# A helical minibinder for S-adenosylmethionine decarboxylase

The site on S-adenosylmethionine decarboxylase proenzyme from Rhodobacterales posed a problem of mixed chemistry. Nonpolar side chains lay among charged and polar ones, so a binder had to cover the former without stranding the latter away from water or a partner. All structures and binding changes described here were computational predictions, not observations.

Target sequence: MTQFDPQIALGQHVIADFCGADHLVDPIPAKAIFAQAAKAAGAELLEIKLHDFGDRAGFTGVALLAESHISVHTWPEHAYAAIDIFMCGDCDPMRSLDVLRAYFTPAEEKLQILSRGFVMPPVLKA

Starting binder, 66 residues: NRPKEIVAKLKVILAAVRAGEKEGAKRDTEELVDEFVELWNKDGDDMDIFNEVVSLYLQIAEILRQ

A model of the two together, with the target as the first chain:
């Protein structure tokens, strides 16, 4: 098993399952929440793109960051949100997760935290 | 202070929708939130104002759903 050292990785990827969550229907407050989530992590927000499925079916969205992204997809009928936070550099994605947790108020959550971006030595040309 | 002006405008909209004046309220509220997000991203740091904007939006949206 390869031991992974986060200090040598390009980024961290937080995958969160928010179960028993709230605020899953209206995408507009989520715009403010994405901006704060990025700021809390020390990331630079470039663009937010949200899609409202209508008829209280939920929304999906992504915040594009200089350091990578934050995404959410909601299923109000299951009280569930799928959260994806990937950040490189000196950002702290756990601070973004704190902001999202405070807004979506999940009753339970599962987290997977992955270090990504194994840097290979340059390939020498023959 | 433009963030405080946005809060004041949202309070006016909330009072109007509570009184039954709902024409254009959804659009106006969404435009104010979009402006707030832009300001927040630039140099926002007052979490009391941030939380108040989100709370006002949610109250307005709830009335408009009825």
């Amino acid at each position: 098993m390869t031991q992974f050292d986060p200090q040598i990785a390009l980024g961290q990827h937080v995958i969160a399952d928010f179960c028993g969550a709230d605020h899953l229907v209206d995408p507009i407050p989520a715009k403010a929440i994405f901006a704060q989530a990025a700021k809390a992590a020390g990331a630079e927000l470039l663009e937010i793109k949200l899609h409202d499925f209508g008829d209280r079916a939920g929304f999906t969205g992504v915040a594009l960051l200089a350091e990578s992204h934050i995404s959410v997809h909601t299923w109000p009928e299951h009280a569930y949100a799928a959260i994806d936070i990937f950040m490189c550099g000196d950002c702290d994605p756990m601070r973004s997760l704190d902001v999202l947790r405070a807004y979506f108020t999940p009753a339970e959550e599962k987290l997977q935290i992955l270090s990504r971006g194994f840097v290979m030595p340059p390939v020498l040309k023959a | 202070n433009r963030p405080k002006e946005i809060v004041a405008k949202l309070k006016v909209i909330l009072a109007a929708v509570r009184a039954g004046e709902k024409e254009g309220a959804k659009r106006d509220t969404e435009e104010l939130v979009d402006e707030f997000v832009e300001l927040w991203n630039k140099d926002g740091d007052d979490m009391d104002i941030f939380n108040e904007v989100v709370s006002l939006y949610l109250q307005i949206a709830e009335i408009l759903r009825q």

The binder presented its second and third helices. On helix 2, Asp34 formed a salt bridge with target Lys31, and Trp40 lay against target Ala35, Gln36 and Lys39. On helix 3, Phe50 covered target Ala32, Ile33 and Gln36. Each step swapped binder residues in the working design, the best so far, and was judged against it.

## Around target Ile28 and Pro29

Step 1 swapped Val33 to Phe on helix 2, for a large predicted gain. Valine had reached only target Ile28, whereas the ring also covered Pro29 and Ala32. The added nonpolar burial probably outweighed the loss of binder Arg65's salt bridge to target Asp26. This became the working design.

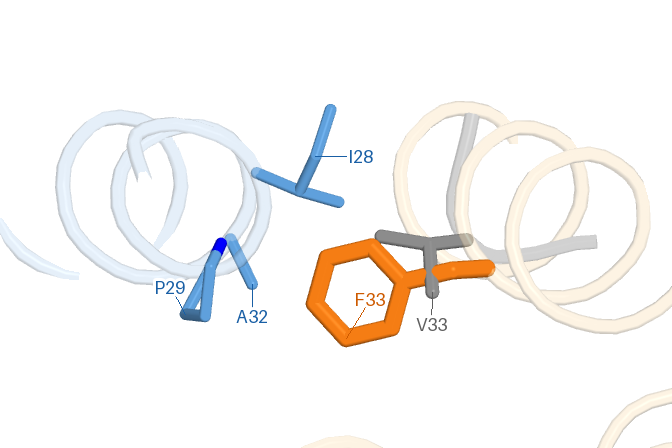
Val33 to Phe beside target Ile28, Pro29 and Ala32, with the old side chain gray, the new one orange and target residues blue. Each close-up shows one of several predicted models, with close polar atoms joined by dashes; some don't hold up in repeat predictions, and the text doesn't count them.

In step 2, Tyr57 to Leu on helix 3 gave a large predicted loss. Tyrosine had hydrogen-bonded to target Asp26 and packed against Asp26, Ile28 and Pro29. Leucine lacked both ring and hydroxyl, and this Phe33-bearing variant could not be placed reliably. Tyr57 stayed.

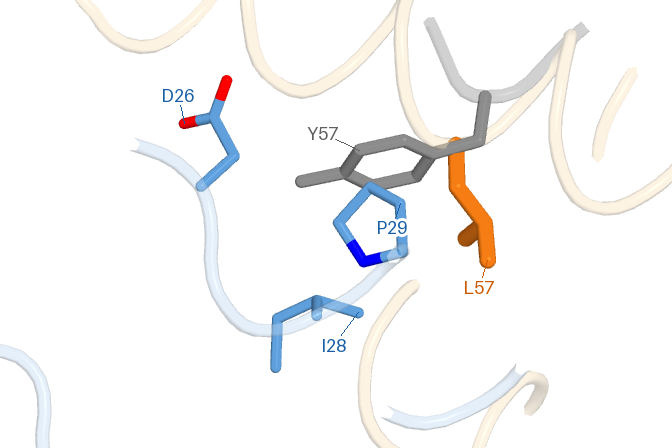
Tyr57 to Leu with target Asp26, Ile28 and Pro29.

Step 3 swapped Ala61 to Met, a turn further along, and the predicted effect was negative. Alanine had grazed target Asp26, while the longer methionine found no lasting partner. The swap was dropped.

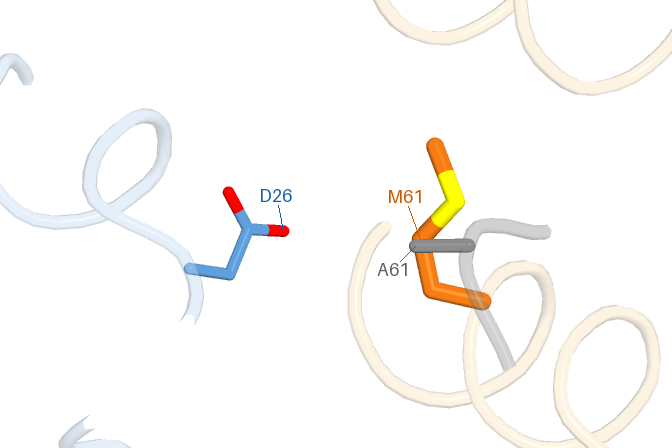
Ala61 to Met near target Asp26.

## Helix 3 and its neighbours

Step 4 combined Leu58 to Trp with Arg65 to Glu and was expected to reduce affinity sharply. Leucine had lightly touched target His23, Pro29 and Tyr103, and arginine had sat near the like-charged target Arg56. No dependable pose emerged, so neither added bulk nor charge reversal could be singled out. Both were discarded.

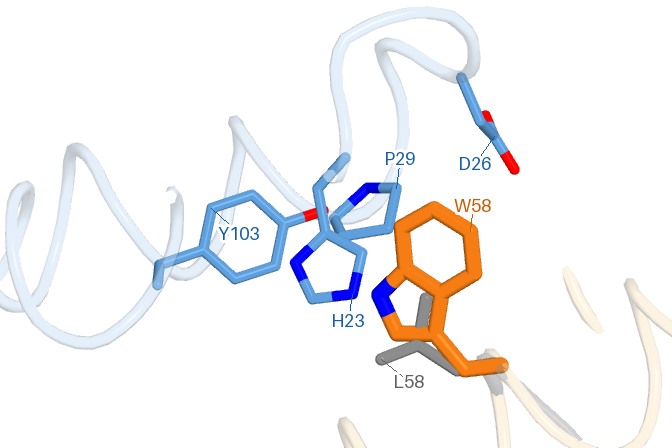
Leu58 to Trp, laid onto the earlier pose, with target His23, Asp26, Pro29 and Tyr103.

Leu58 to Met, in step 5, left predicted affinity essentially unchanged. Methionine traded leucine's light contacts for packing on target His23, suggesting that a nonpolar chain of similar size could substitute. Leucine was retained.

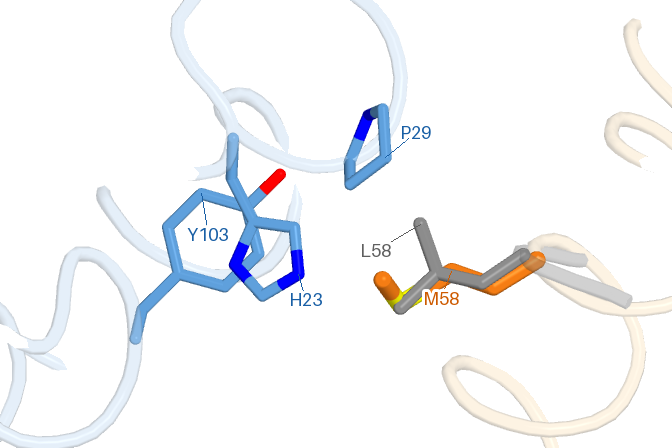
Leu58 to Met with target His23, Pro29 and Tyr103.

Step 6 paired Val37 to Thr with Phe50 to Tyr, for a large predicted loss. Valine had packed on target Lys31 and Ala32, and phenylalanine on Ala32, Ile33 and Gln36. Each swap brought a hydroxyl into a mostly nonpolar contact, and either may have been costly. The pose became uncertain, and neither was kept.

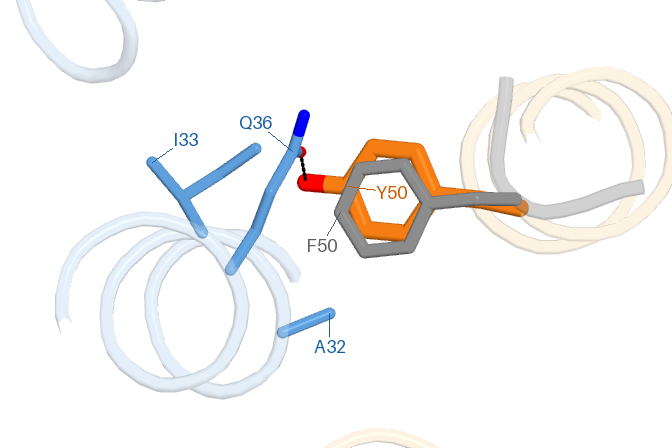
Phe50 to Tyr with target Ala32, Ile33 and Gln36.

For Tyr57 to Val, step 7, the predicted effect was strongly negative. The binder shifted, bringing valine onto target Ala32, away from tyrosine's former partners. Binder Phe33 lost target Ile28 and Pro29, and binder Val37 lost Lys31. New salt bridges from binder Lys26 and Glu30 to target Asp26 and Lys31, respectively, apparently could not compensate. The swap was rejected.

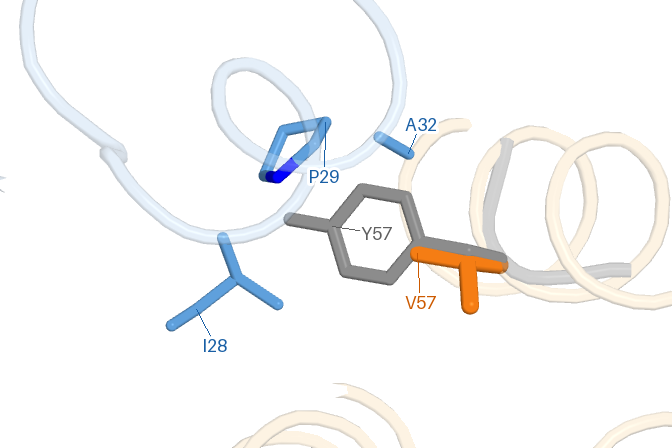
Tyr57 to Val, the old binder laid onto the new pose, with target Ile28, Pro29 and Ala32.

Step 8 swapped Phe33 to Ile and Asn41 to Tyr, with a neutral predicted effect. Isoleucine kept only target Ile28. Tyrosine preserved asparagine's packing on target Leu45 and added hydrogen bonds involving the backbone at Leu45 and Lys39. The changes may have offset one another, and the working design stood.

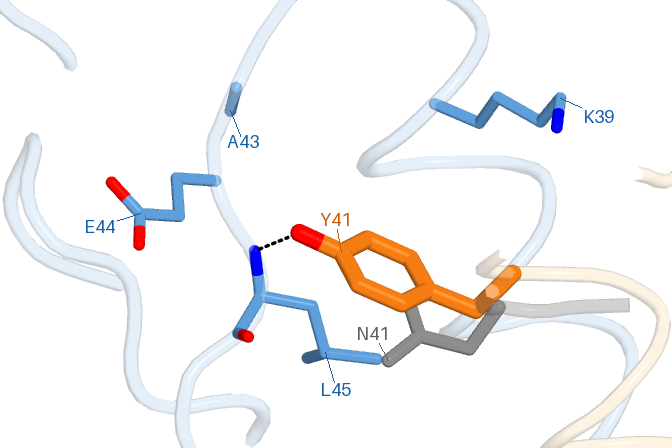
Asn41 to Tyr with target Lys39, Ala43, Glu44 and Leu45.

In step 9, Leu58 to Arg produced a large predicted loss. Arginine packed against and hydrogen-bonded to target His23, but gave up leucine's slight contacts with Pro29 and Tyr103. Since methionine had been tolerated, charge or extra length was the likelier problem. Leu58 remained.

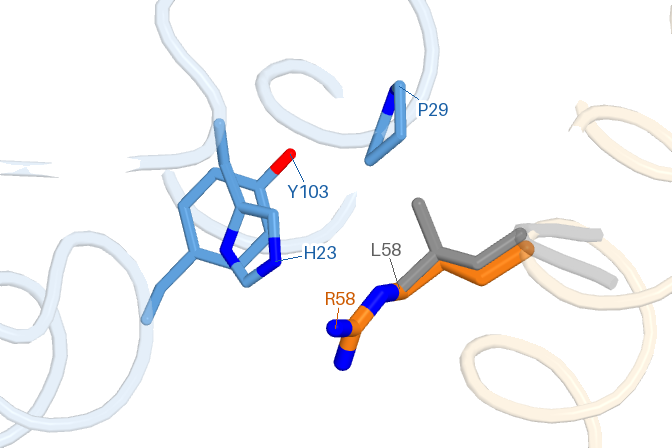
Leu58 to Arg with target His23, Pro29 and Tyr103.

Step 10, Val54 to Ala with Tyr57 to Val, was expected to reduce affinity greatly. Val54 had only brushed target Ala32, and shortening it alongside the tyrosine left no credible pose. Val57 had already fared poorly alone, so alanine's share was unknown. Neither advanced.

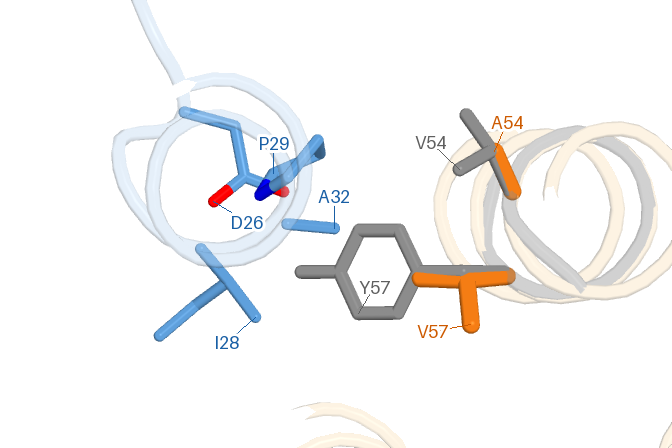
Tyr57 to Val and Val54 to Ala, laid onto the earlier pose, with target Asp26, Ile28, Pro29 and Ala32.

Step 11 joined Tyr57 to Val with Ala61 to Met, for a large predicted loss. A longer chain near target Asp26 evidently did not make up for the missing tyrosine contacts, and the binder's placement was unresolved. Both were set aside.

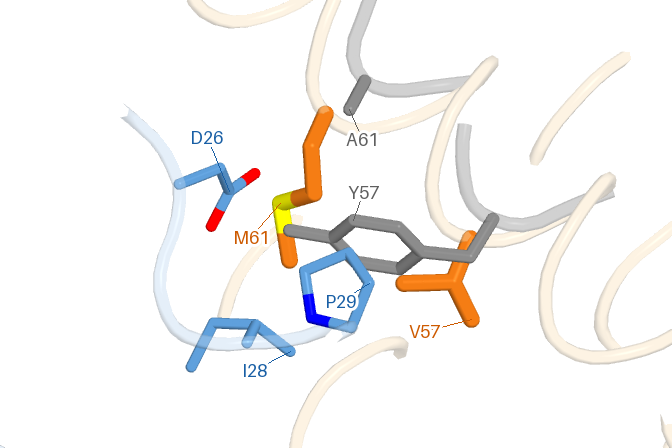
Tyr57 to Val and Ala61 to Met with target Asp26, Ile28 and Pro29.

With Met47 to Ile and Tyr57 to Leu, step 12 had a strongly negative predicted effect. Methionine had packed on target Gln36, and the variant had no reliable pose. Leu57 alone had behaved similarly in this design, so little was learned about isoleucine. The pair was dropped.

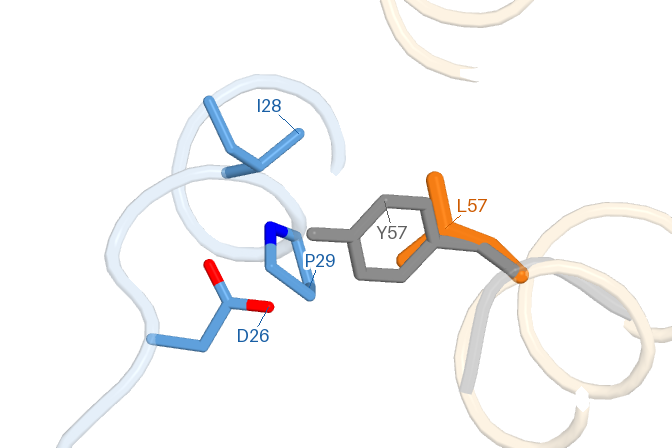
Tyr57 to Leu, laid onto the earlier pose, with target Asp26, Ile28 and Pro29.

## Around target Ile28, Lys31 and Arg56

Step 13 swapped Glu30 to Met and Met47 to Ala, and the predicted loss was large. Glutamate had skimmed target Ile28, and alanine was probably too short to replace methionine against Gln36. Without a trustworthy pose the effects could not be separated, and neither swap was adopted.

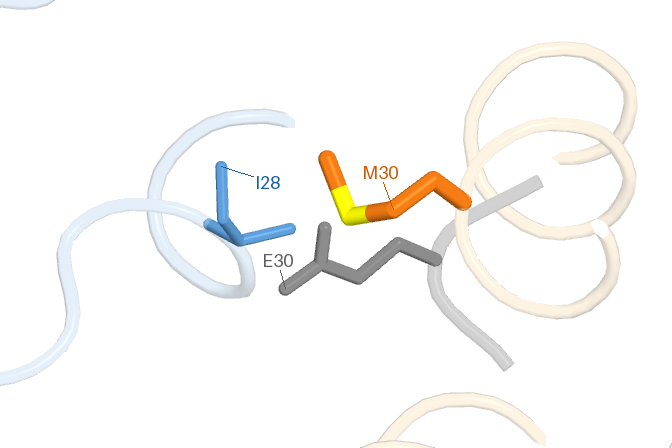
Glu30 to Met beside target Ile28.

Val37 to Asp, in step 14, was expected to reduce affinity severely. Valine's packing on target Lys31 and Ala32 gave way to an undefined pose. Despite the nearby lysine, stripping water from a carboxylate here was probably too costly. Valine stayed.

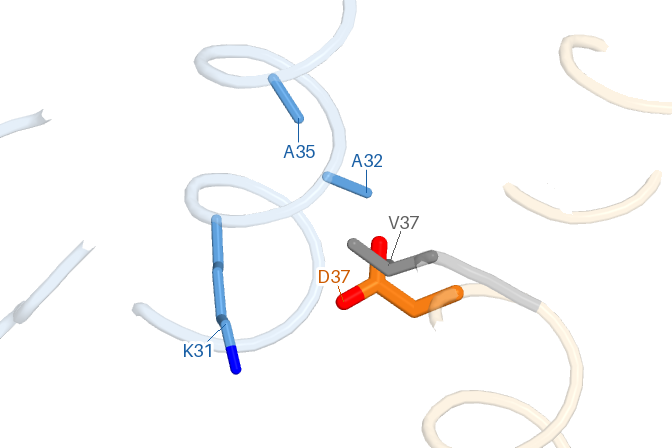
Val37 to Asp with target Lys31, Ala32 and Ala35.

Step 15, Arg65 to Leu, brought a large predicted loss. It removed a positive charge near target Arg56, which might have relieved repulsion, yet the binder could no longer be placed with confidence. The contacts did not explain this, and arginine was kept.

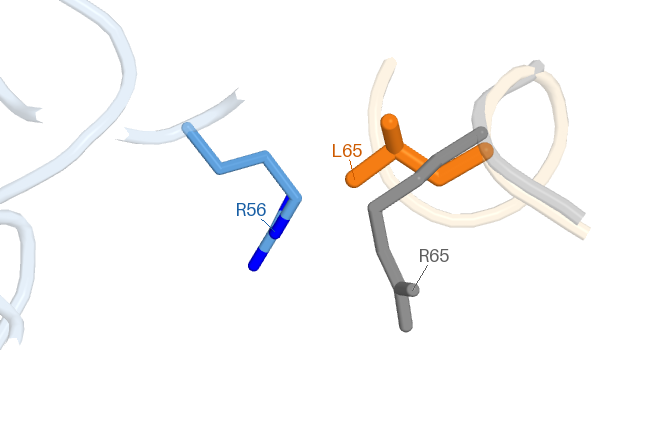
Arg65 to Leu, laid onto the earlier pose, with target Arg56.

## The patch shared by both helices

Step 16 combined Phe33 to Val with Tyr57 to Leu, and the predicted gain was large. Valine packed on target Ile28 and Lys31, and leucine on Pro29, without tyrosine's hydrogen bond. Binder Val37 moved from target Ala32 to Ala35, while binder Val54 and Leu58 settled onto target Ile33 and Pro29, respectively. Leu57 had been unfavorable beside Phe33, so the positions appeared coupled, perhaps because two smaller side chains let the helices seat more closely. This became the working design.

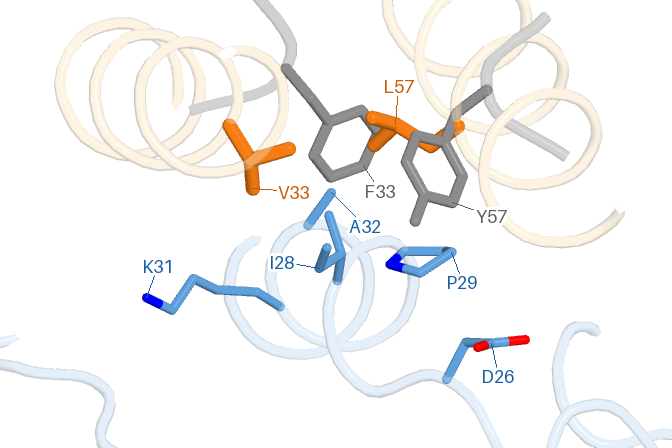
Phe33 to Val and Tyr57 to Leu with target Asp26, Ile28, Pro29, Lys31 and Ala32.

Step 17 swapped Ala61 to Met and Glu62 to Lys, with no appreciable predicted change. Methionine extended alanine's contact with target Asp26 to Ile28 and Pro29, possibly using room vacated by tyrosine. Position 62 had no stable target partner before or after. Neither swap was carried forward.

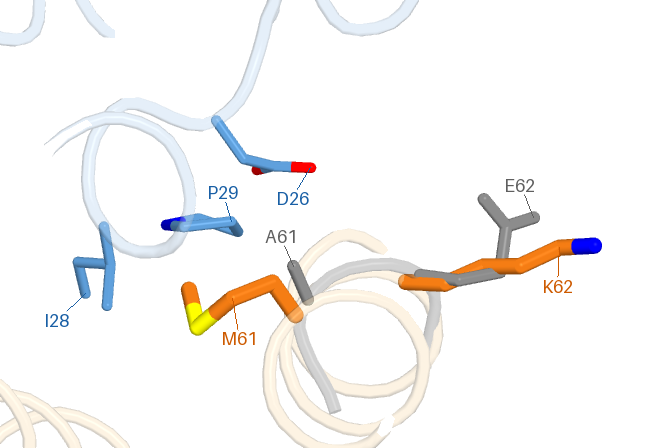
Ala61 to Met and Glu62 to Lys with target Asp26, Ile28 and Pro29.

## The rim and the interior of helix 2

In step 18, Asn41 to Leu with Arg65 to Phe gave a predicted loss. Leucine packed on target Ala35 and Leu45 but forfeited asparagine's hydrogen bond to the Leu45 backbone, and binder Trp40 lost Ala35. Phenylalanine packed on target Asp26 and made a backbone hydrogen bond with Arg56, but lacked the Asp26 salt bridge that arginine had regained. Either polar loss could have mattered, and both swaps were rejected.

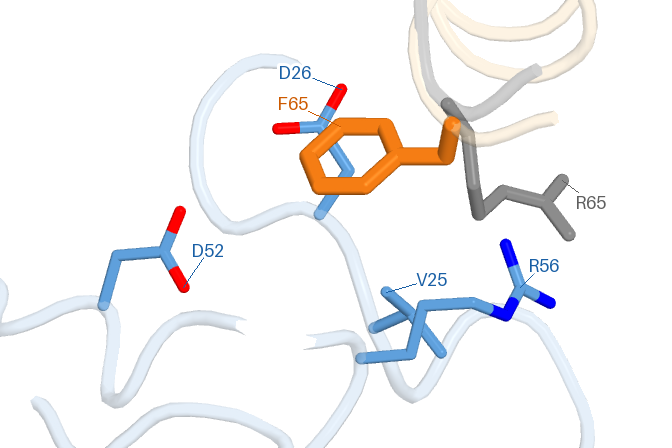
Arg65 to Phe with target Val25, Asp26, Asp52 and Arg56.

Step 19, Phe36 to Asn, was expected to reduce affinity. Neither residue contacted the target consistently, but the neighbours rearranged. Binder Trp40 lost target Ala35 and its hydrogen bond to Gln36, and binder Val37 lost Lys31, although both found other partners and binder Glu30 paired with Lys31. Phe36 probably supported the binding face from within the fold, and it was retained.

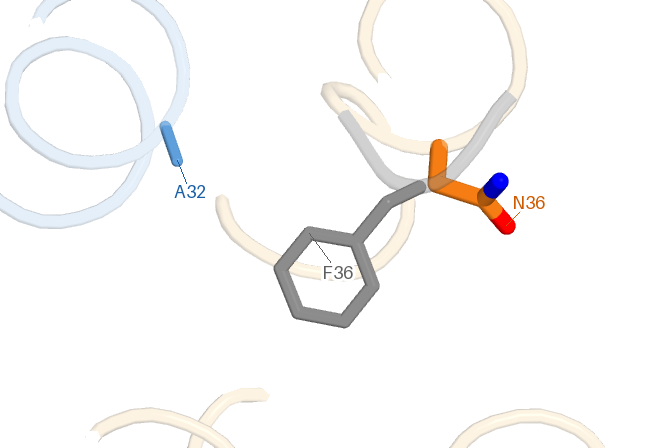
Phe36 to Asn with target Ala32.

## What the target favored

The best design overall came from step 16. Because that step restored Val33, it differed from the start only by Tyr57 to Leu, yet showed a large predicted gain and a confidently modelled interface.

Final binder: NRPKEIVAKLKVILAAVRAGEKEGAKRDTEELVDEFVELWNKDGDDMDIFNEVVSLLLQIAEILRQ

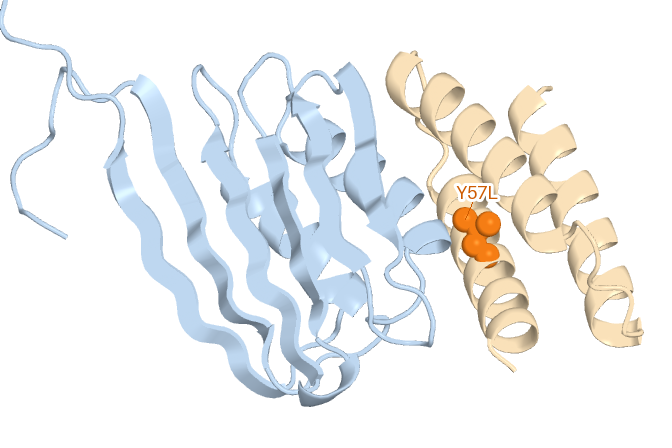
The final complex, with the target pale blue, the binder pale orange and the side chain that differed from the start as orange spheres.

The predictions favored a continuous nonpolar face over the target helix running from Ile28 to Lys39. On the binder, Val33, Val37, Val54, Leu57 and Leu58 supplied compact aliphatic packing, flanked by the rings of Trp40 and Phe50 and by Met47. Positions 33 and 57 were best chosen together: phenylalanine suited tyrosine, but valine with leucine did better still.

At the rim, the favored design had binder Asp34 paired with target Lys31, Lys26 with target Asp52, and Arg65 with target Asp26, while binder Asn41 hydrogen-bonded to the target Leu45 backbone. Several of these contacts were never tested individually. The predictions argued against aspartate at binder position 37, arginine at 58, replacing Arg65, making Phe36 polar, and shrinking Tyr57 while Phe33 remained.